Interviewer: The target is an ImmA/IrrE family metallo-endopeptidase from Vagococcus: MQNYERLMSQHEDITYIFDKNMPSKHKGLYIDNTMYLNKNQSAIELYSTVAEEIGHHLTSYGDIIDQSIADSRRQEKKARYIASLMTVSLEGLIKCSENELVYDWECAEFLQVTIESFNEAIELYKEKLGLKFVYNNYRFSFETAGSLNIKKENYLEEI

The starting minibinder is: MSSSSSSSSVVKKIKENREEFEAIAEEYKESKGDVDAYEPLKALLGDLADEAYILFVVYLFENF

Backbone model:
Amino acid sequence: MQNYERLMSQHEDITYIFDKNMPSKHKGLYIDNTMYLNKNQSAIELYSTVAEEIGHHLTSYGDIIDQSIADSRRQEKKARYIASLMTVSLEGLIKCSENELVYDWECAEFLQVTIESFNEAIELYKEKLGLKFVYNNYRFSFETAGSLNIKKENYLEEI
Amino acid sequence: MSSSSSSSSVVKKIKENREEFEAIAEEYKESKGDVDAYEPLKALLGDLADEAYILFVVYLFENF
């Protein structure tokens, strides 16, 4: 199963249409609970496209905190953040570490994203979650040489 | 409910549990990421926790 197909299966409430008549420069479009996808894309490109359009789907329900003002630039930025976090997830990074992948290009290939998308997501995590944080019993540390260290959190440390 | 359910259901459930969701974020912020926010999100949202965590991170981006 391709990654874009997995995303689609997790969001079955969306109507998906692969459109042969889309201009070649347009990758996807989300309108009224319908996602139009250009079929002339690689599986890697479709993964990014579907993730971004799901981001638009999720932001169409308004802000989670009920903010009264949501301009279109904030909604686009939020959709792009969601896409980055869906395609380069912390769970995906844990799997890269468990497979002993050392280089960013190895991880990008494993996750089936572009190297540019991988690095963008890493910088987003560093900027917004910080250089050290805990997720799902794993401790993430972005170390000085730009390497990421992921260690299973010890149960006893909580006591 | 199944993890294949609607994306709107994760947003709806977060809004229905807004106070607890915000409390998890506040504790995470006070700890500077040293507490595990995924564990309480899993307890709150079950099979929707993975997608809820993505929205949680976006929430942190916009509020911190």

Designer: All structures and effects on binding here are computed, not measured.

Interviewer: The first variant gives the binder tyrosine in place of Ser7, arginine in place of Val11 and lysine in place of Arg18. Val11 rests against target Tyr61; the others only graze the target.

Designer: Predicted affinity decreases. The binder shifts, Tyr7 meets target His11 and Leu58, and Arg11 hydrogen-bonds to the target backbone. Binder Glu51 loses target His11, so the new contacts may displace useful ones.

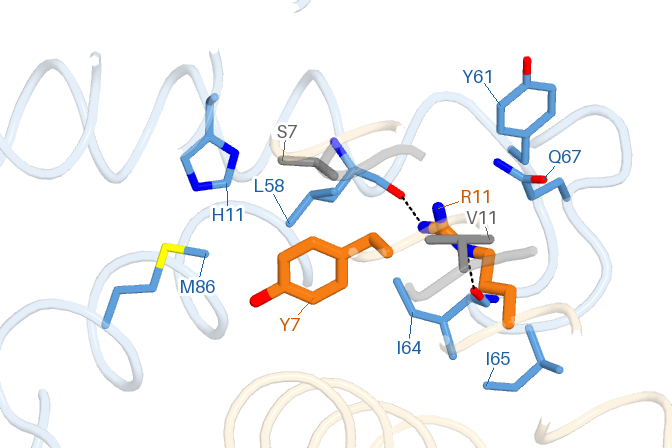
Arg11 and Tyr7 near target His11, Leu58 and Ile64, with old side chains gray, new ones orange and target residues blue. Throughout, dashed lines are the polar contacts of just the one model drawn; the text follows the consensus of the predictions, so the two can differ.

Interviewer: What about aspartate in place of Ser7, valine in place of Ile14, leucine in place of Arg18 and glutamine in place of Glu51? Ile14 touches target Ile64, and Glu51 hydrogen-bonds to target His11.

Designer: They are expected to hurt badly. No reliable pose emerges, so contacts cannot explain why.

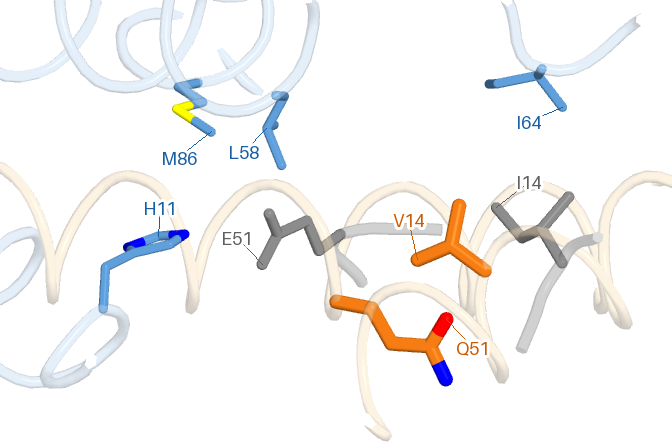
Gln51 and Val14 overlaid on the incumbent's pose, near target His11 and Ile64.

Interviewer: Next come histidine in place of Ser6, aspartate in place of Lys15 and isoleucine in place of Tyr38. Lys15 bonds to target Tyr61's backbone; Tyr38 lies against target Tyr135 and Asn136.

Designer: This is predicted to diminish binding. His6 reaches target Asp13, but Asp15 and Ile38 make no lasting contact. The shifted binder also loses its hold on target Val134 and Arg139, a plausible cost.

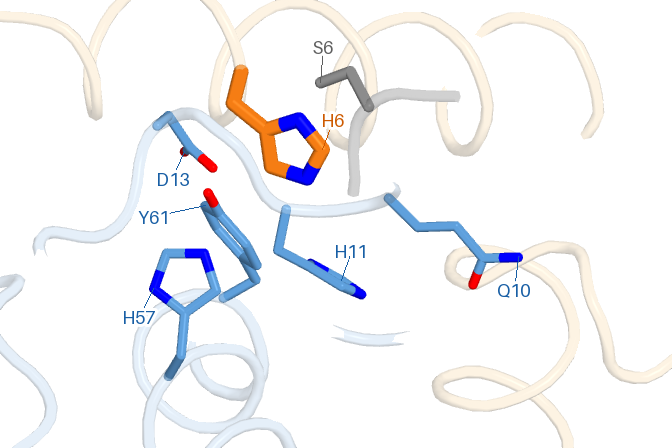
His6 near target Asp13, with the old binder overlaid on the new pose.

Interviewer: And asparagine in place of Ser4, with tyrosine in place of both Ser6 and Gly33? The serines are free, while Gly33 pairs backbones with target Val134.

Designer: The combination is predicted to be neutral. Tyr33 keeps that pairing and adds target Lys128, Leu129 and Phe133, but binder Val57 loses Leu129. Gains and losses may cancel.

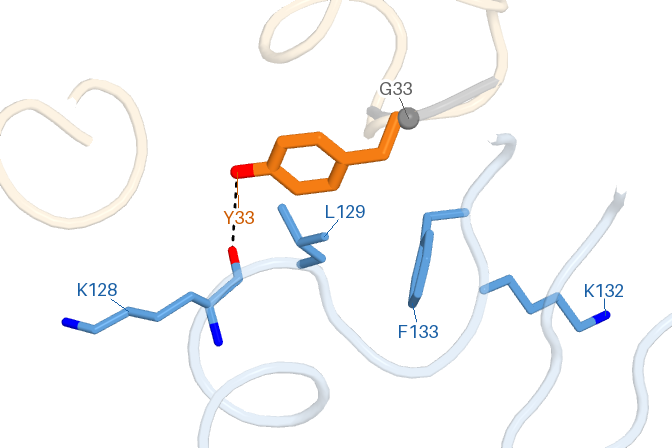
Tyr33 beside target Lys128, Leu129 and Phe133.

Interviewer: Consider alanine in place of Val11, phenylalanine in place of Tyr28 and glutamate in place of Asp50. Val11 contacts target Tyr61; Tyr28 skims target Leu129 and Phe133, and Asp50 skims Tyr135.

Designer: Predicted affinity increases, making this the incumbent. Phe28 settles against target Leu129 and Phe133, a greasy patch that may prefer a ring without a hydroxyl. Ala11 touches little, and Glu50 approaches the like-charged target Glu91. No mutation's share is isolated.

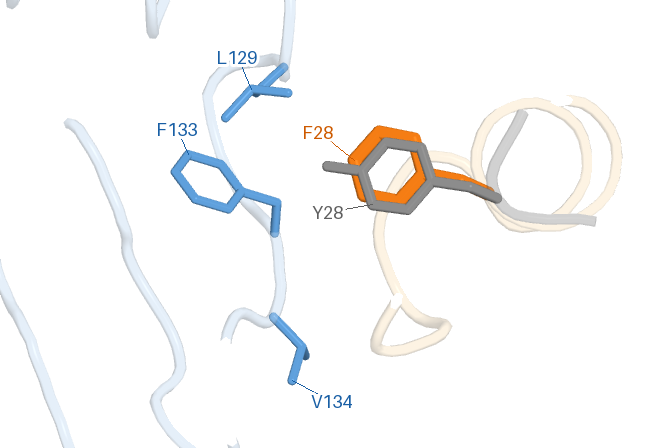
Phe28 by target Leu129, Phe133 and Val134.

Interviewer: What of glutamine in place of Arg18, isoleucine in place of Leu55 and glutamine in place of Asn63? Arg18 now bonds to target Ile64's backbone, and Leu55 meets target Leu58 and Ile65.

Designer: Predicted affinity holds steady, so the incumbent stays. Both glutamines are disengaged and Ile55 only brushes target Ile64, suggesting the old contacts are dispensable here.

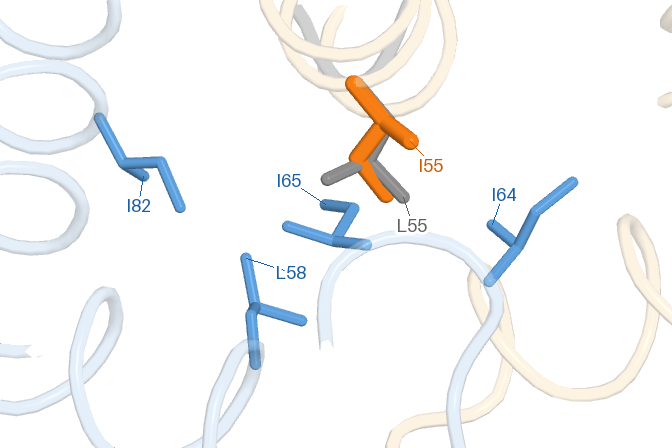
Ile55 near target Leu58, Ile64 and Ile65.

Interviewer: Now phenylalanine in place of Tyr38, aspartate in place of Glu50 and arginine in place of Leu60. The old residues touch target Tyr135, Glu91 and, faintly, Lys128, respectively.

Designer: These are predicted to be strongly deleterious, with no dependable pose. Arg60 might be repelled by target Lys128, but that is conjecture.

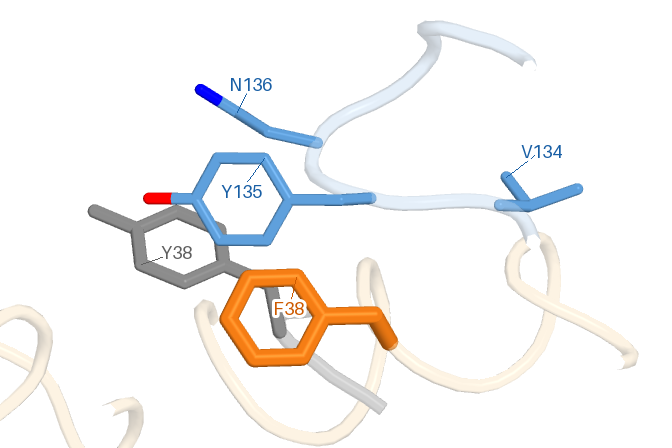
Phe38 overlaid on the incumbent's pose, near target Tyr135 and Asn136.

Interviewer: Take asparagine in place of Ser2, glycine in place of Tyr38, valine in place of Glu50 and aspartate in place of Glu62. Tyr38 and Glu50 sit as before; Glu62 forms a salt bridge with target Arg74.

Designer: Predicted affinity decreases sharply. Asp62 bridges to target Arg74 and Lys78, but Gly38 scarcely touches, Val50 disengages, and the binder's tail releases target Asp13. Which change matters is unclear.

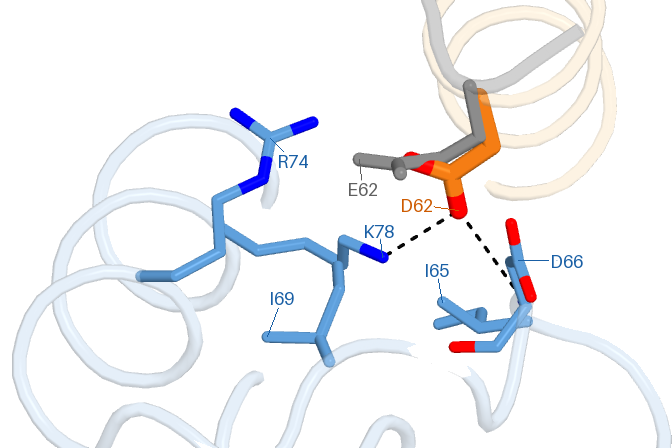
Asp62 among target Asp66, Arg74 and Lys78.

Interviewer: How about tyrosine in place of Ala11, serine in place of Tyr38 and tryptophan in place of Tyr59? Tyr38 covers target Tyr135 and Asn136; the others make only glancing contact.

Designer: That is expected to hurt. Tyr11 reaches target Tyr61, Ser38 bonds to target Asn136's backbone, and Trp59 finds no partner. Binder Ile14 loses target Ile64, perhaps because of the bulk at position 11.

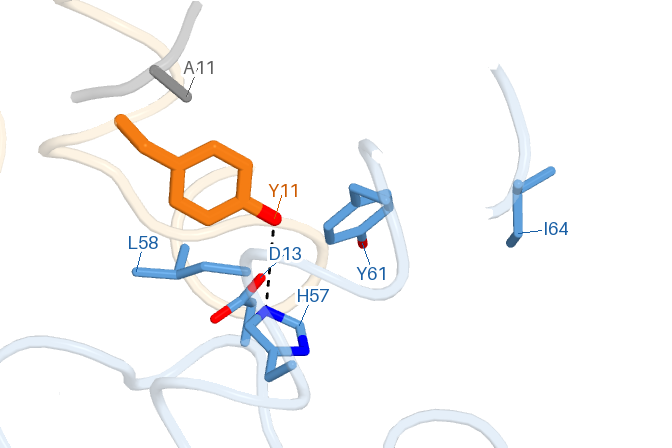
Tyr11 near target Tyr61 and Ile64.

Interviewer: Then leucine in place of Phe28, tryptophan in place of Tyr38 and tyrosine in place of Phe61? The old rings rest on target Leu129 and Phe133, Tyr135 and Asn136, and Tyr81, Leu124 and Lys128, respectively.

Designer: Binding is predicted to diminish greatly. With three contact sites altered and no trustworthy pose, the cause stays open.

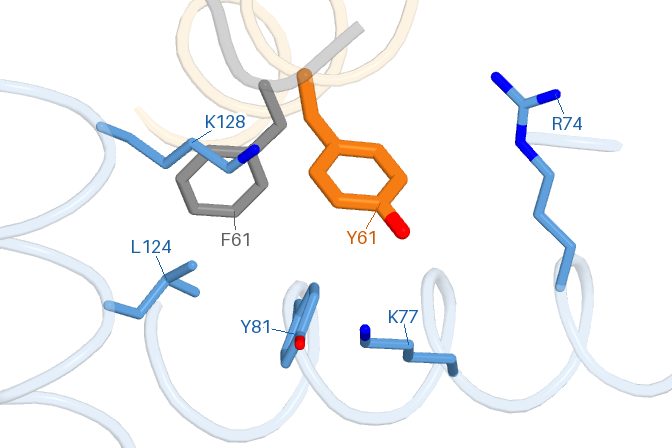
Tyr61 of the binder near target Tyr81, Leu124 and Lys128.

Interviewer: Next, glutamate in place of Asp34, isoleucine in place of Val58 and aspartate in place of Glu62. The acids pair with target Arg139 and Arg74, and Val58 touches target Ile65 and Lys78.

Designer: This is predicted to boost binding and becomes the incumbent. Glu34 keeps its bridge, while Asp62 pairs with target Lys78. Ile58 reaches target Tyr81, Ile82 and Leu85, plausibly filling that hydrophobic surface better. Asp62 also appeared in a much poorer variant, so it guarantees nothing.

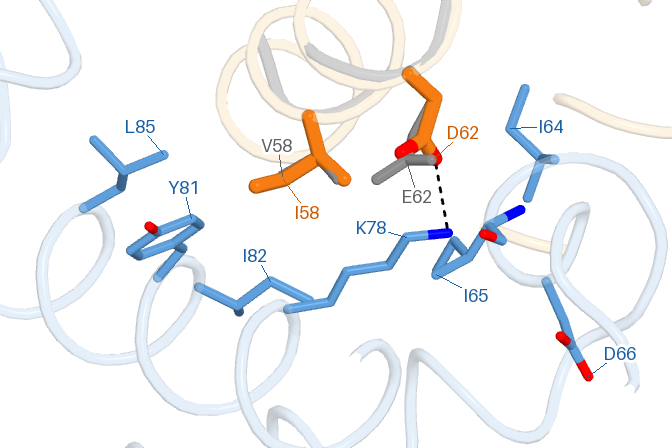
Ile58 and Asp62 by target Lys78, Tyr81, Ile82 and Leu85.

Interviewer: What about leucine in place of Ser5, tyrosine in place of Asp36 and valine in place of Tyr59? Of these, only Asp36 is well engaged, bonding to the backbone of target Asn136 and Asn137.

Designer: Predicted affinity decreases steeply, and the pose becomes uncertain. A bulky ring probably cannot reproduce the small carboxylate's hydrogen bonds, though that mutation is not isolated.

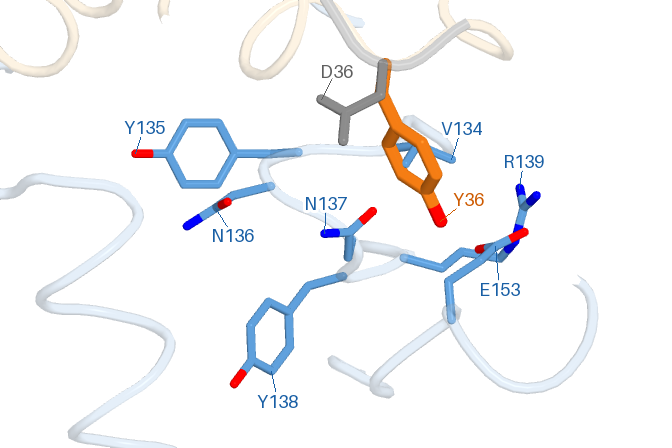
Tyr36 overlaid on the incumbent's pose, near target Asn136 and Asn137.

Interviewer: Now methionine in place of Tyr53, proline in place of Ile54, leucine in place of Phe61 and tyrosine in place of Phe64. Tyr53 touches target Leu90, Leu129 and Tyr135; Ile54, target Ile82, Leu85 and Met86; Phe61, target Tyr81 and Lys128.

Designer: The set is predicted to be beneficial and is carried forward. Met53 keeps target Tyr135, Pro54 keeps Leu85 and Met86, and Leu61 keeps its predecessor's partners. Binder Arg18, Lys29 and Ala37 gain hydrogen bonds to the target backbone. Smaller side chains may let the binder seat closer, despite proline's tendency to strain helices.

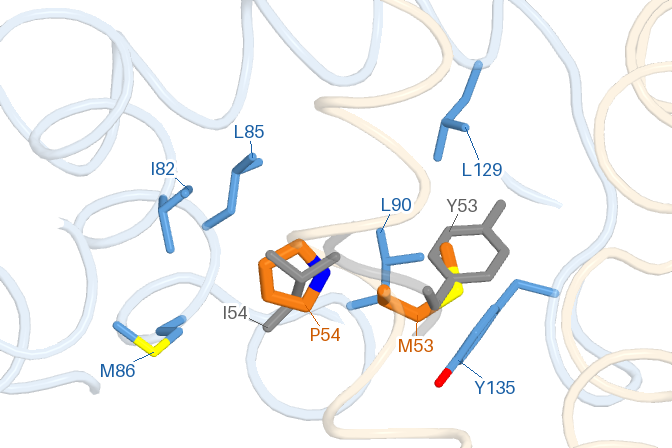
Pro54 and Met53 near target Leu85, Met86 and Tyr135.

Interviewer: And threonine in place of Ser8, arginine in place of Lys12 and glycine in place of Tyr38? Only Tyr38 has firm contacts, with target Tyr135 and Asn136.

Designer: Their effect is predicted to be neutral, leaving the incumbent in place. Gly38 hardly touches those residues, so the ring appears dispensable here, although earlier variants replacing it fared poorly.

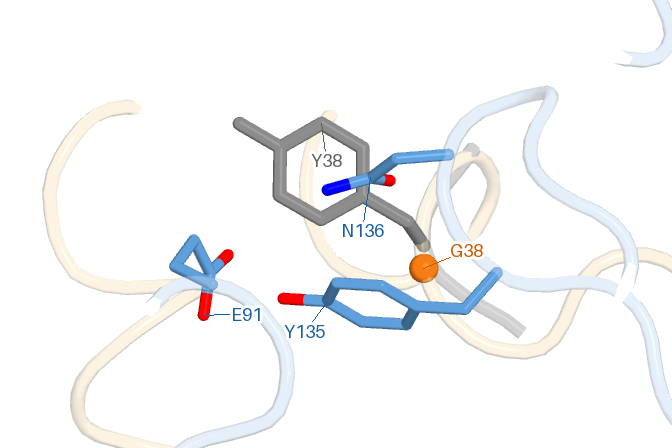
Gly38 beside target Tyr135 and Asn136.

Interviewer: Consider arginine in place of Lys15, histidine in place of Glu34, threonine in place of Val57 and asparagine in place of Asp62. The charged residues bridge to target Asp63, Arg139 and Lys78; Val57 nestles among target Leu85, Tyr125, Lys128 and Leu129.

Designer: This is expected to hurt considerably. Arg15 turns to target Tyr61, the salt bridges vanish, and Thr57 loses target Tyr125 and Leu129. Lost charge pairing and a hydroxyl in an oily site probably both contribute.

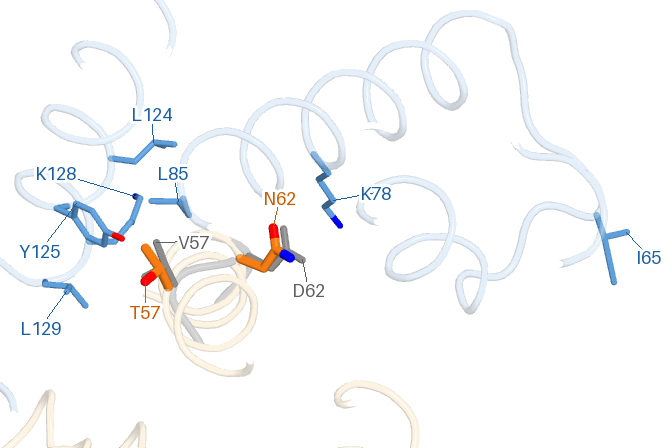
Thr57 and Asn62 near target Leu85, Lys128 and Lys78.

Interviewer: What of leucine in place of Glu51 and valine in place of both Leu55 and Ile58? Glu51 touches target Gln10; Leu55, target Leu58, Ile64 and Ile65; Ile58, target Ile65, Tyr81, Ile82 and Leu85.

Designer: Predicted affinity is essentially unchanged. Leu51 keeps target Gln10, and the valines retain some hydrophobic packing, while binder Pro54 gains target Ile82, perhaps compensating. Isoleucine at 58 therefore seems optional here.

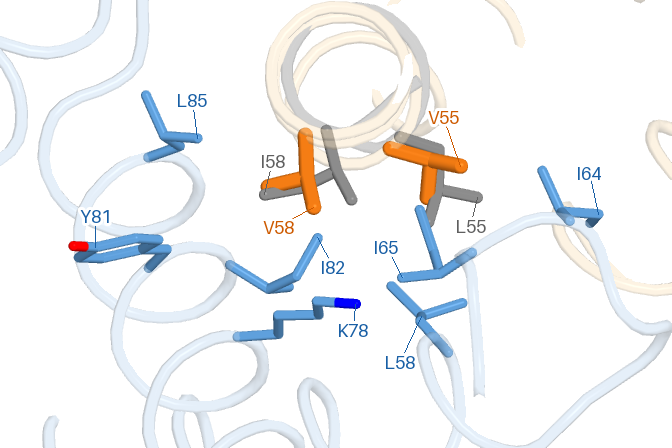
Val58 and Val55 near target Leu58, Ile65 and Ile82.

Interviewer: Which design is best overall?

Designer: The incumbent carrying Ala11, Phe28, Glu34, Glu50, Met53, Pro54, Ile58, Leu61, Asp62 and Tyr64, with predicted affinity far above the start's: MSSSSSSSSVAKKIKENREEFEAIAEEFKESKGEVDAYEPLKALLGDLAEEAMPLFVIYLLDNY

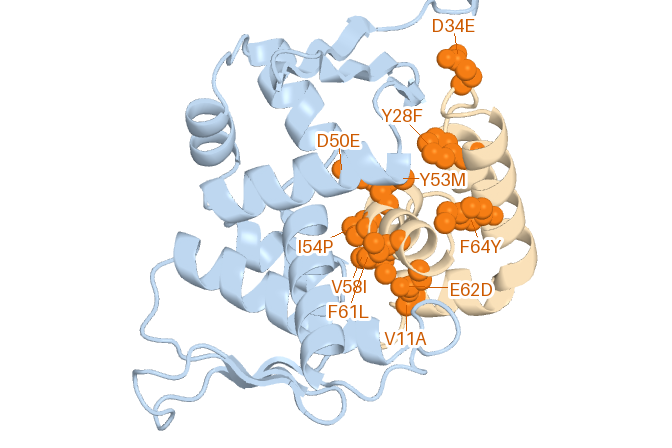
The final complex, target pale blue and binder pale orange, with side chains differing from the start as orange spheres.

Interviewer: What does this target want from a binder?

Designer: The predictions favor modest-sized nonpolar side chains at binder positions 53, 54, 55, 57, 58 and 61, across the target surface around Ile65, Tyr81, Leu85, Leu129 and Tyr135, with Phe28 against target Phe133. They favor binder Gly33 and Ala37 pairing backbones with target Val134, and Asp36 bonding to the adjoining loop. Complementary charges complete the interface: binder Lys15, Glu34 and Asp62 opposite target Asp63, Arg139 and Lys78.

They disfavor variants with bulk at binder 11 or 36, polarity at 57, or those charges removed, while positions 38, 55 and 58 tolerate some trimming. Since mutations always come in groups, each single-position preference remains an inference.